# A minibinder against a Paenibacillaceae cytoplasmic protein

We start with a 94-residue minibinder resting against a cytoplasmic protein from Paenibacillaceae, possibly just one domain of that protein. All structures and binding outcomes here are computational predictions, not measured results.

The target: MPAYIALLRGINVSGQKLIKMVELKQMFEQMGFGRVQTYIQSGNVLFESEDSKAALRTRIEQRIQEVFGFDVTVVIRTVEQLEYITNHCPFEADPTSAVEKVYIALLAEEPSEVNIAKLLLCTSEIDEFQLSSSKLEVYILCRQSIRKSVFTNNFLEKKLGVAATTRNWQTMSKLTVLGKALTTES

The starting binder: MRELIDLFLDFYRRYGDTLDQARLHDELVRYLAARSREYNYRQVKVFAAYVYANFDALEALLKARGSPAAQLAALYRFFGEIRDDLEDKLEEAA

Here is the predicted structure of the unmutated complex.
């Protein structure tokens, strides 16, 4: 049975779109998904299903609205995609820096070639980005405080014309470990 | 973020028995905002969202322990496991 991760956009942020992790897990279980596991409050859910990614996104987004009463964009990846994403990160944060960090923006769908071209023209003197080979992720090296970041989730969504949700490298690495453990044990 | 964890335990020990979980986030924000010396209002709201999202787990670990010291140690361990994510969000809100 295929293993997936659902990444929820913008929940539990500053008192908005509040979702308890126990209730999120219960919702996924009640939808009939196997081996449901949540990780941290940003809404990362590992699960098994026979359904396609497109069908999963639609069903999960609809069910979130029904259960919690607000709209949440959901990004779906397979565990195999997650492994590829984390194994192909072009950046490594300086381990001695207190502020330098790597982030990954996961895109809900592939952007148009025109919008990709617009993004590739953007530059920053301090931050770097690279679009993944799949065109479904943007890797970001933030050299200063995240508060001062240029390539924010909202900036990327506006430039690319697609929804996105961003996670830090440590979260993505942990999700990859958890996802591999799930597929090994099944 | 030790200050916020300490204040959360103080809040829980004062109000936990009568707490309406539907109001948990708002009440915790008010409590923290009035008392935190190290964090601004936006950061307090971020922390309160973390508590809200994980409250069933937090409550279970607190109820399993009788002393404030044991409860505090358990909270430090819990938030230590998500420290990278939480500190990132607190910095973003700074």
């Amino acid at each position: 049975m295929p293993a997936y991760i659902a990444l929820l956009r913008g929940i539990n942020v500053s008192g908005q779109k509040l979702i308890k992790m126990v209730e999120l897990k219960q919702m996924f279980e009640q939808m009939g998904f196997g081996r449901v596991q949540t990780y941290i409050q940003s809404g990362n859910v590992l699960f098994e299903s026979e359904d396609s990614k497109a069908a999963l996104r639609t069903r999960i987004e609809q069910r979130i609205q029904e259960v919690f009463g607000f709209d949440v964009t959901v990004v779906i990846r397979t565990v195999e995609q997650l492994e590829y994403i984390t194994n192909h990160c072009p950046f490594e944060a300086d381990p001695t820096s207190a502020v330098e960090k790597v982030y990954i923006a996961l895109l809900a769908e592939e952007p148009s070639e025109v919008n990709i071209a617009k993004l590739l023209l953007c530059t920053s003197e301090i931050d770097e980005f690279q679009l993944s080979s799949s065109k479904l992720e943007v890797y970001i090296l933030c050299r200063q405080s995240i508060r001062k970041s240029v390539f924010t989730n909202n900036f990327l969504e506006k430039k690319l014309g697609v929804a996105a949700t961003t996670r830090n490298w440590q979260t993505m690495s942990k999700l990859t470990v958890l996802g591999k453990a799930l597929t090994t044990e099944s | 973020m030790r200050e916020l964890i300490d204040l959360f335990l103080d809040f829980y020990r004062r109000y936990g028995d009568t707490l309406d979980q539907a109001r948990l986030h708002d009440e915790l924000v008010r409590y923290l905002a009035a008392r935190s010396r190290e964090y601004n209002y936006r950061q307090v709201k971020v922390f309160a969202a973390y508590v809200y999202a994980n409250f069933d787990a937090l409550e279970a670990l607190l109820k399993a322990r009788g002393s404030p010291a044991a409860q505090l140690a358990a909270l430090y361990r819990f938030f230590g496991e998500i420290r990278d994510d939480l500190e990132d969000k607190l910095e973003e809100a700074a």

The binder's helices 2 and 3 lie along the target stretch from Asn12 to Val22, with helix 3 also reaching the target's Gln41. Helix 4 and the tail run from the target's Ile40, past Gln170, Lys101 and Tyr103, to a patch at Ser145, Ile146 and Arg147.

At each step we mutate the best design so far, the incumbent, and compare the variant with it. Mutations always refer to the binder.

## Helices 3 and 4

The first step combines Y52F and I82P. The binder's Tyr52 rests on the target's Leu18 and Lys20, and its Ile82 on the target's Ile40. Per the model, the pair probably impairs recognition severely, and no reliable complex emerges. Proline tends to break helices, which makes it a natural suspect, but we cannot separate that from the loss of the tyrosine hydroxyl.

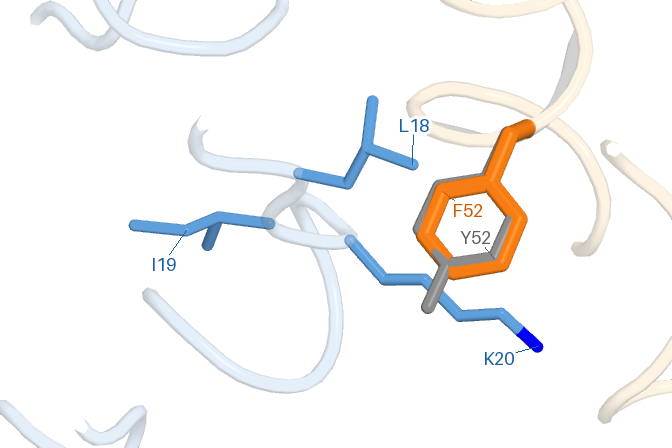
Y52F beside the target's Leu18, Ile19 and Lys20, with the old side chain gray, the new one orange and target residues blue. In every panel, a dashed line is a polar contact in that particular model; the description keeps to bonds found in a majority of the models.

Next come D88G and A94K. Asp88 forms a salt bridge with the target's Lys101 and hydrogen-bonds to its Tyr103, while Ala94 touches its Arg147. This variant loses a great deal of predicted affinity, and its placement becomes uncertain. Glycine gives up the carboxylate and lysine brings positive charge toward an arginine, so either could be responsible.

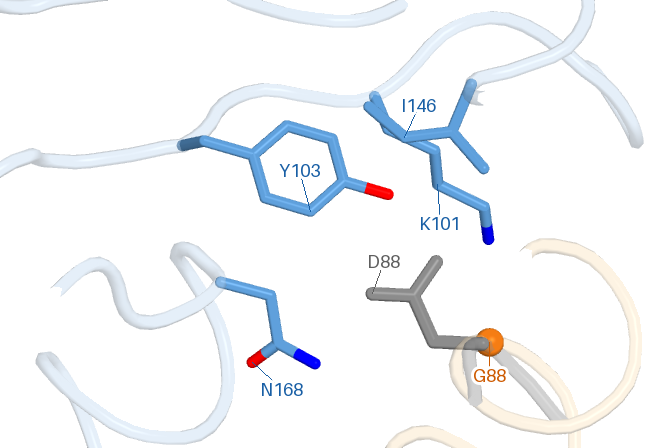
D88G near the target's Lys101, Tyr103, Ile146 and Asn168.

Now take Y52D and I82Y, again replacing the residues against the target's Leu18, Lys20 and Ile40. With these mutations, affinity is expected to fall sharply. The model cannot settle on a binding mode. Aspartate is a poor cover for leucine, and tyrosine may be too bulky at 82.

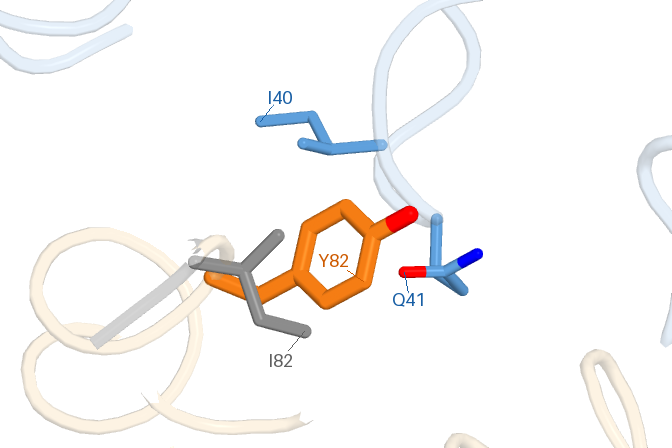
I82Y next to the target's Ile40 and Gln41.

## The Ser14 loop and other contact sites

Here we make H25Y and Y50Q. His25 lies against the target's Gly15 and Leu18, and Tyr50 hydrogen-bonds to its Gln41. The prediction is an improvement, so this becomes the incumbent. Tyr25 keeps the histidine's contacts, reaches the target's Ser14 and hydrogen-bonds to the Gly15 backbone. Gln50 preserves the bond to Gln41, and the binder's Ala49 now touches Ser14 too. Fuller coverage of the loop may explain the gain, though both mutations arrive together.

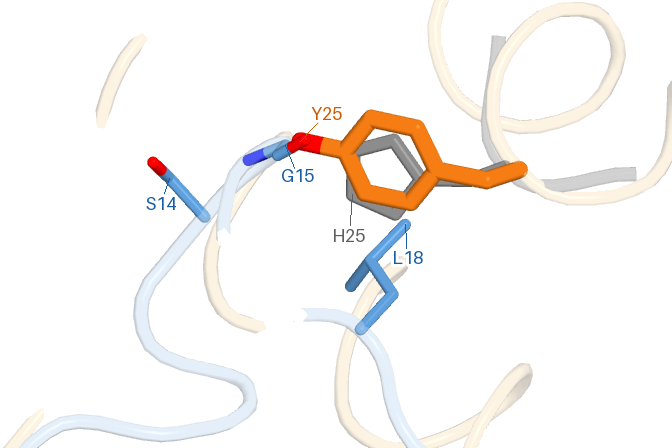
H25Y at the target's Ser14, Gly15 and Leu18.

The next step pairs Y25H with K89H. Tyr25 covers the loop as we just saw, and Lys89 only grazes the target's Gln41 and Ser42. The model suggests that recognition probably weakens. Position 25 loses its bond to Gly15, and both it and Ala49 lose touch with Ser14, although the binder's Lys45 regains a bond to the Ser14 backbone. His89 just brushes Gln41. This supports the larger ring at 25, without clearing K89H.

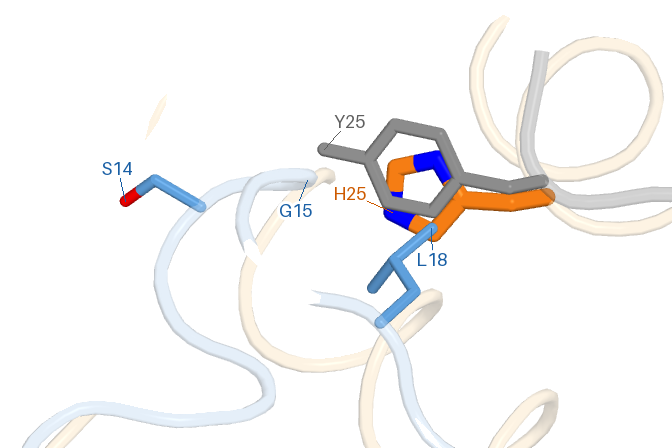
Y25H beside the target's Ser14, Gly15 and Leu18.

Consider Y52Q with E92Q. Tyr52 sits on the target's Leu18 and Lys20, while Glu92 in this incumbent only skims its Ile146 and Arg147. The variant's computed affinity drops steeply, leaving no trustworthy pose. Since Glu92 makes so little contact, I suspect the missing ring at 52.

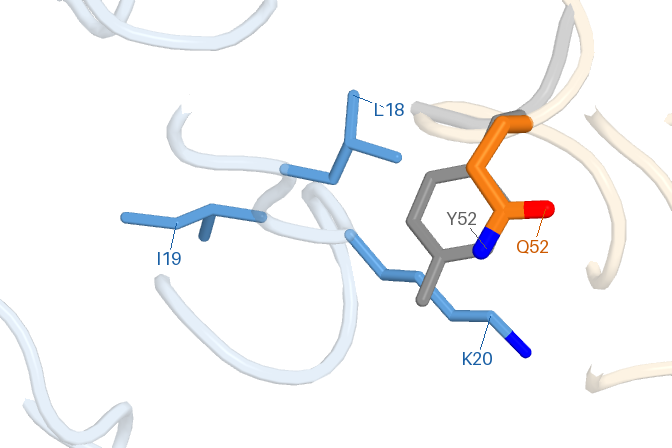
Y52Q near the target's Leu18, Ile19 and Lys20.

Y52W changes the same ring, this time alongside A94R, where the alanine lightly touches the target's Arg147. In this case affinity is predicted to decrease. Trp52 still lies on Leu18 and Lys20, but Arg94 sits close to Arg147. Repulsion between like charges is a plausible cause, though tryptophan may also fit less well.

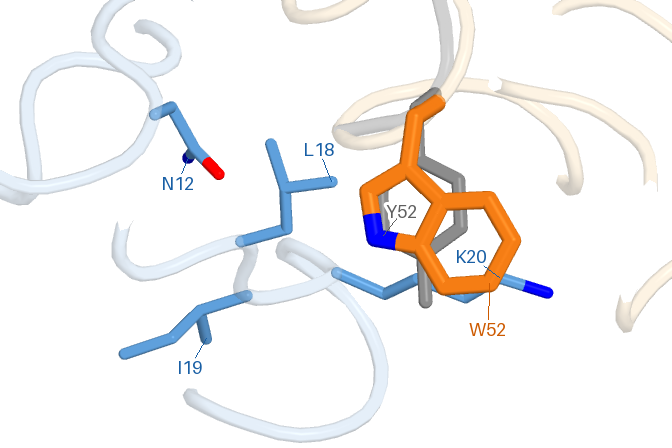
Y52W among the target's Asn12, Leu18, Ile19 and Lys20.

We turn to K45R and D84G, at residues touching the target's Ser14 and Gln170, respectively. The modelled affinity is about level with the incumbent, which stays. Arg45 keeps the Ser14 contact, and Gly84 makes only faint contact with the target's Lys101, Asn168 and Gln170. Unless the effects cancel, neither original side chain seems essential.

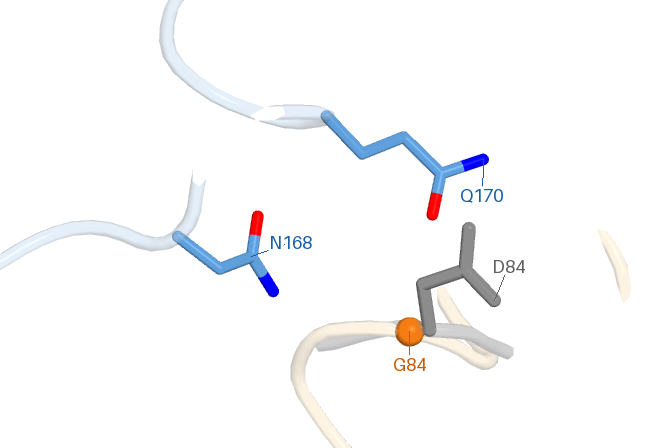
D84G near the target's Asn168 and Gln170.

Now A49V and A53N. Ala49 nestles against the target's Asn12 and Ser14. Ala53 touches the target's Gln41 and shares a backbone hydrogen bond with its Met21. According to the model, recognition probably suffers badly, and no dependable complex forms. Where backbones approach this closely, larger side chains may push the partners apart.

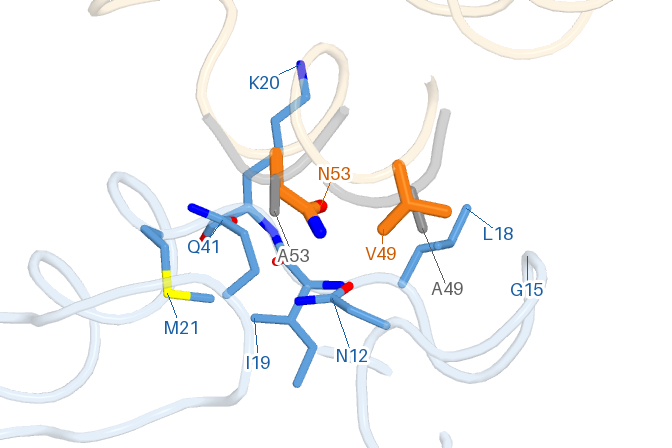
A53N and A49V with the target's Asn12, Gly15, Leu18, Lys20, Met21 and Gln41.

Then we have Y25F and K45L. Both old residues touch the target's Ser14, and Tyr25 also bonds to the Gly15 backbone. This variant roughly keeps its predicted affinity, without displacing the incumbent. Phe25 retains Gly15 and Leu18 but loses Ser14 and the hydrogen bond, while Leu45 still meets Ser14. Apparently the ring matters more than its hydroxyl, and position 45 needs no charge.

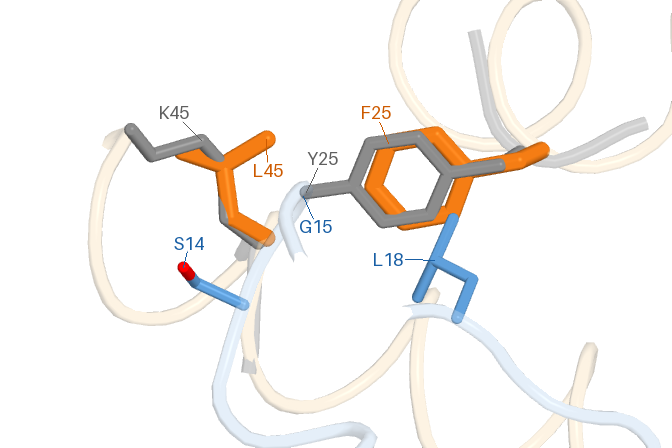
Y25F and K45L beside the target's Ser14, Gly15 and Leu18.

R42W replaces an arginine with no lasting target contact, and A49L accompanies it, replacing the alanine against the target's Asn12 and Ser14. Given these mutations, we expect a large drop in affinity. The binder has no convincing placement. Both variants that enlarge position 49 behave this way, suggesting a tight space, although each carries another mutation.

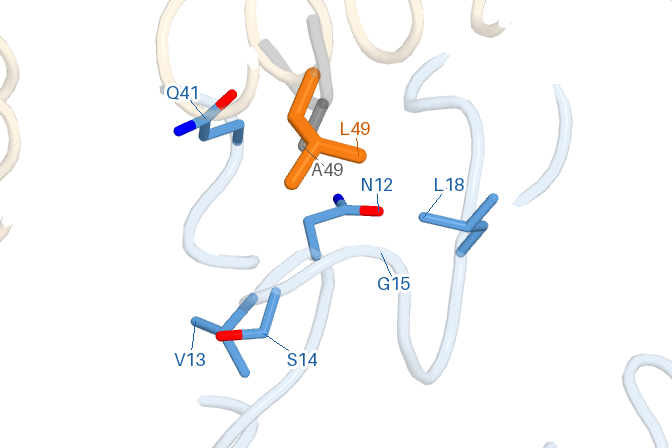
A49L near the target's Asn12, Val13, Ser14, Gly15, Leu18 and Gln41.

Our next pair is Y25H and N54E. Tyr25 spans the target's Ser14, Gly15 and Leu18, and Asn54 sits at the edge of its Met21 and Gln41. The forecast is a steep decline from the incumbent, with no clear binding mode. Histidine at 25 allowed a pose earlier, so glutamate probably adds harm, perhaps by putting charge where water has little access.

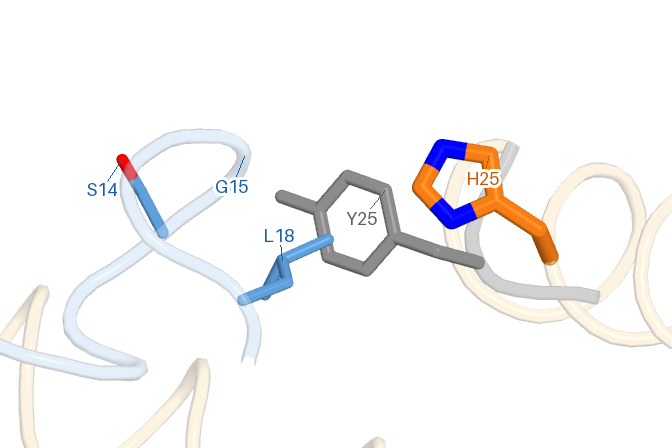
Y25H, with the variant laid onto the earlier design's pose, at the target's Ser14, Gly15 and Leu18.

## The Ile146 patch and partner sites on helix 3

Y52I replaces the ring on the target's Leu18 and Lys20. With it comes E91L, at a glutamate that hydrogen-bonds to the target's Ser145 and touches its Ile146. The model says these probably do heavy damage to recognition, and it finds no secure pose. Leucine cannot make the Ser145 bond, and isoleucine lacks the ring's flat face, so both may contribute.

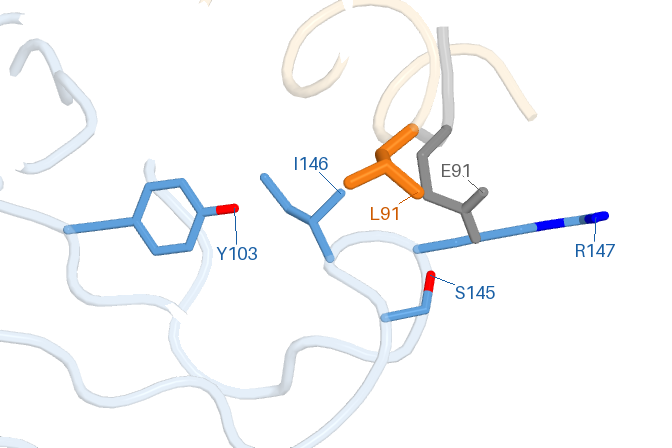
E91L, with the variant laid onto the earlier design's pose, near the target's Tyr103, Ser145, Ile146 and Arg147.

Now E91Y alters that same Ser145 partner, together with V46G, at a valine that just grazes the target's Val13. The variant loses much of its computed affinity. Tyr91 gives up Ser145, lies against the target's Tyr103, Ile140, Ile146, Thr152 and Thr166, and bonds to the Phe151 backbone. Gly46 brushes Ser14. The binder's Asp84 trades Gln170 for Lys101 and Asn168, while its Tyr25 and Ala49 lose Ser14.

So added contacts need not help. The tyrosine may shift the binder off its seat, or the glycine may loosen helix 3.

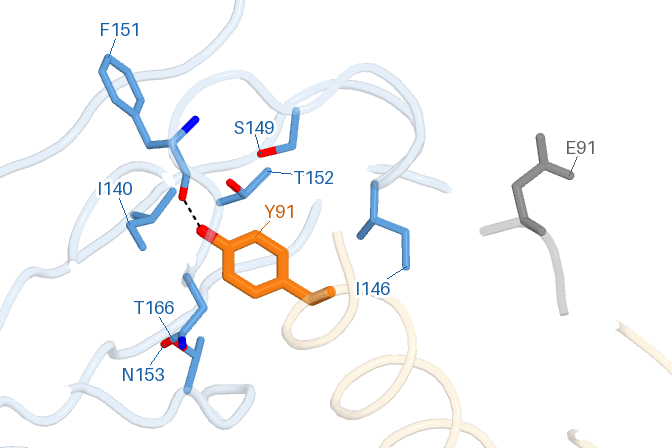
E91Y, with the old binder laid onto the new pose, among the target's Ile140, Ile146, Phe151, Thr152 and Thr166.

## Around Ile40 and the Ser14 loop

We pair Y25F with D85E. Tyr25 bonds to the target's Gly15 backbone, and Asp85 touches its Ile40 and bonds to its Gln41. With this pair, affinity is predicted to stay about where it is, and the incumbent remains. Phe25 covers Ser14, Gly15 and Leu18, again suggesting that the hydroxyl is dispensable. Glu85 keeps Ile40 and bonds to the target's Ser42 instead, apparently an even trade.

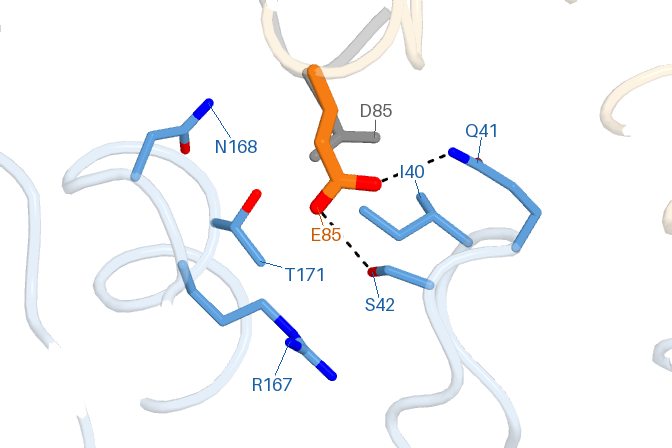
D85E near the target's Ile40, Gln41 and Ser42.

Next are I82M and E92L. Ile82 rests on the target's Ile40, and Glu92 has only glancing contact with its Ile146 and Arg147. The computed affinity improves on the incumbent, and we carry both mutations forward. Met82 stays on Ile40, while Leu92 settles against Ile146. A hydrophobic partner for that isoleucine is an appealing explanation, but its share of the gain is unknown.

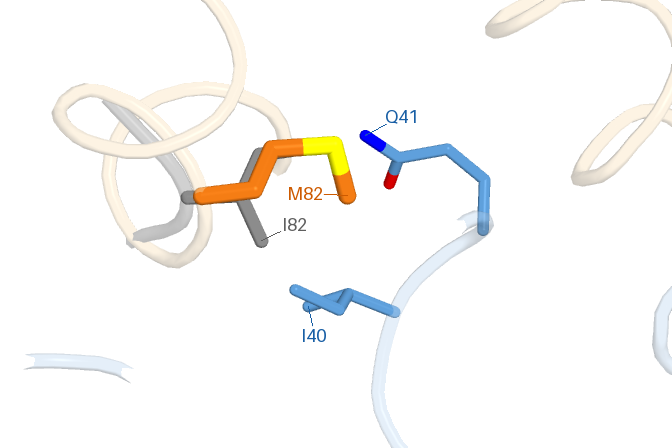
I82M beside the target's Ile40 and Gln41.

Then come M82T and D84E, at residues lying on the target's Ile40 and Gln170, respectively. Per the model, they probably enhance recognition, giving us a new incumbent. Thr82 and Glu84 touch the same partners as before, so the contacts do not explain the gain.

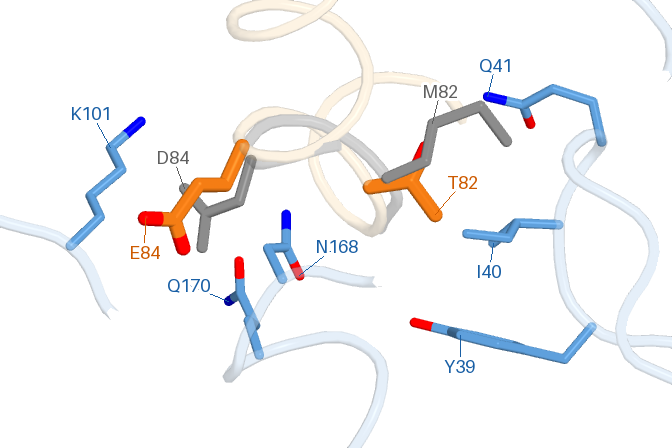
D84E and M82T with the target's Ile40, Gln41, Lys101, Asn168 and Gln170.

Y25R replaces the ring over the target's Ser14, Gly15 and Leu18, while E81I changes a glutamate with no consistent target contact. This variant suffers a large predicted loss of affinity. Arg25 keeps only Leu18, and Ile81 picks up the target's Tyr39. Elsewhere, the binder's Lys45, Ala53 and Ala94 lose contacts with Ser14, Gln41 and Arg147, respectively. A flexible, charged chain probably supports the loop less well than a ring, though E81I may contribute.

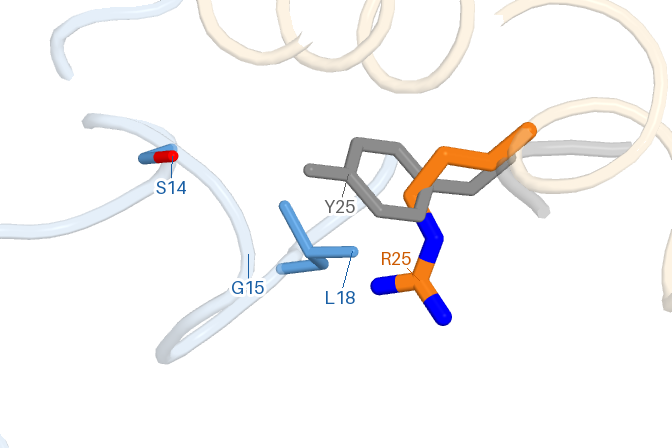
Y25R at the target's Ser14, Gly15 and Leu18.

## The whole interface

The best design overall is the one produced by the M82T and D84E step. Relative to the start it carries H25Y, Y50Q, I82T, D84E and E92L. Its predicted binding is far better, and the model is confident about its interface.

Its sequence: MRELIDLFLDFYRRYGDTLDQARLYDELVRYLAARSREYNYRQVKVFAAQVYANFDALEALLKARGSPAAQLAALYRFFGETREDLEDKLELAA

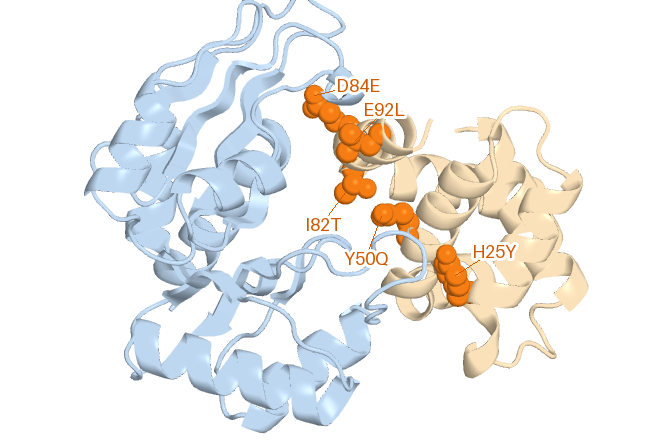
The final complex, with the target pale blue, the binder pale orange and side chains that differ from the start as orange spheres.

So what does this target want? Because mutations came in pairs, each preference is an inference. Along the target's Asn12 to Val22 stretch, the predictions favor tyrosine or phenylalanine at binder position 25, tyrosine at 52, and alanines at 49 and 53, where room seems scarce. Glutamine suits 50, opposite the target's Gln41, while 45 tolerates lysine, arginine or leucine.

On helix 4, they favor threonine at 82 against the target's Ile40, together with glutamate at 84 against its Gln170, and they accept either acid at 85. They favor keeping Asp88 for the target's Lys101 and Tyr103, keeping Glu91 for its Ser145, and placing leucine at 92 against its Ile146.

The predictions disfavor variants with histidine or arginine at 25, any tested replacement of Tyr52, larger residues at 49 or 53, glutamate at 54, proline or tyrosine at 82, or leucine or tyrosine at 91. They also argue against positive charge at 94, next to the target's Arg147.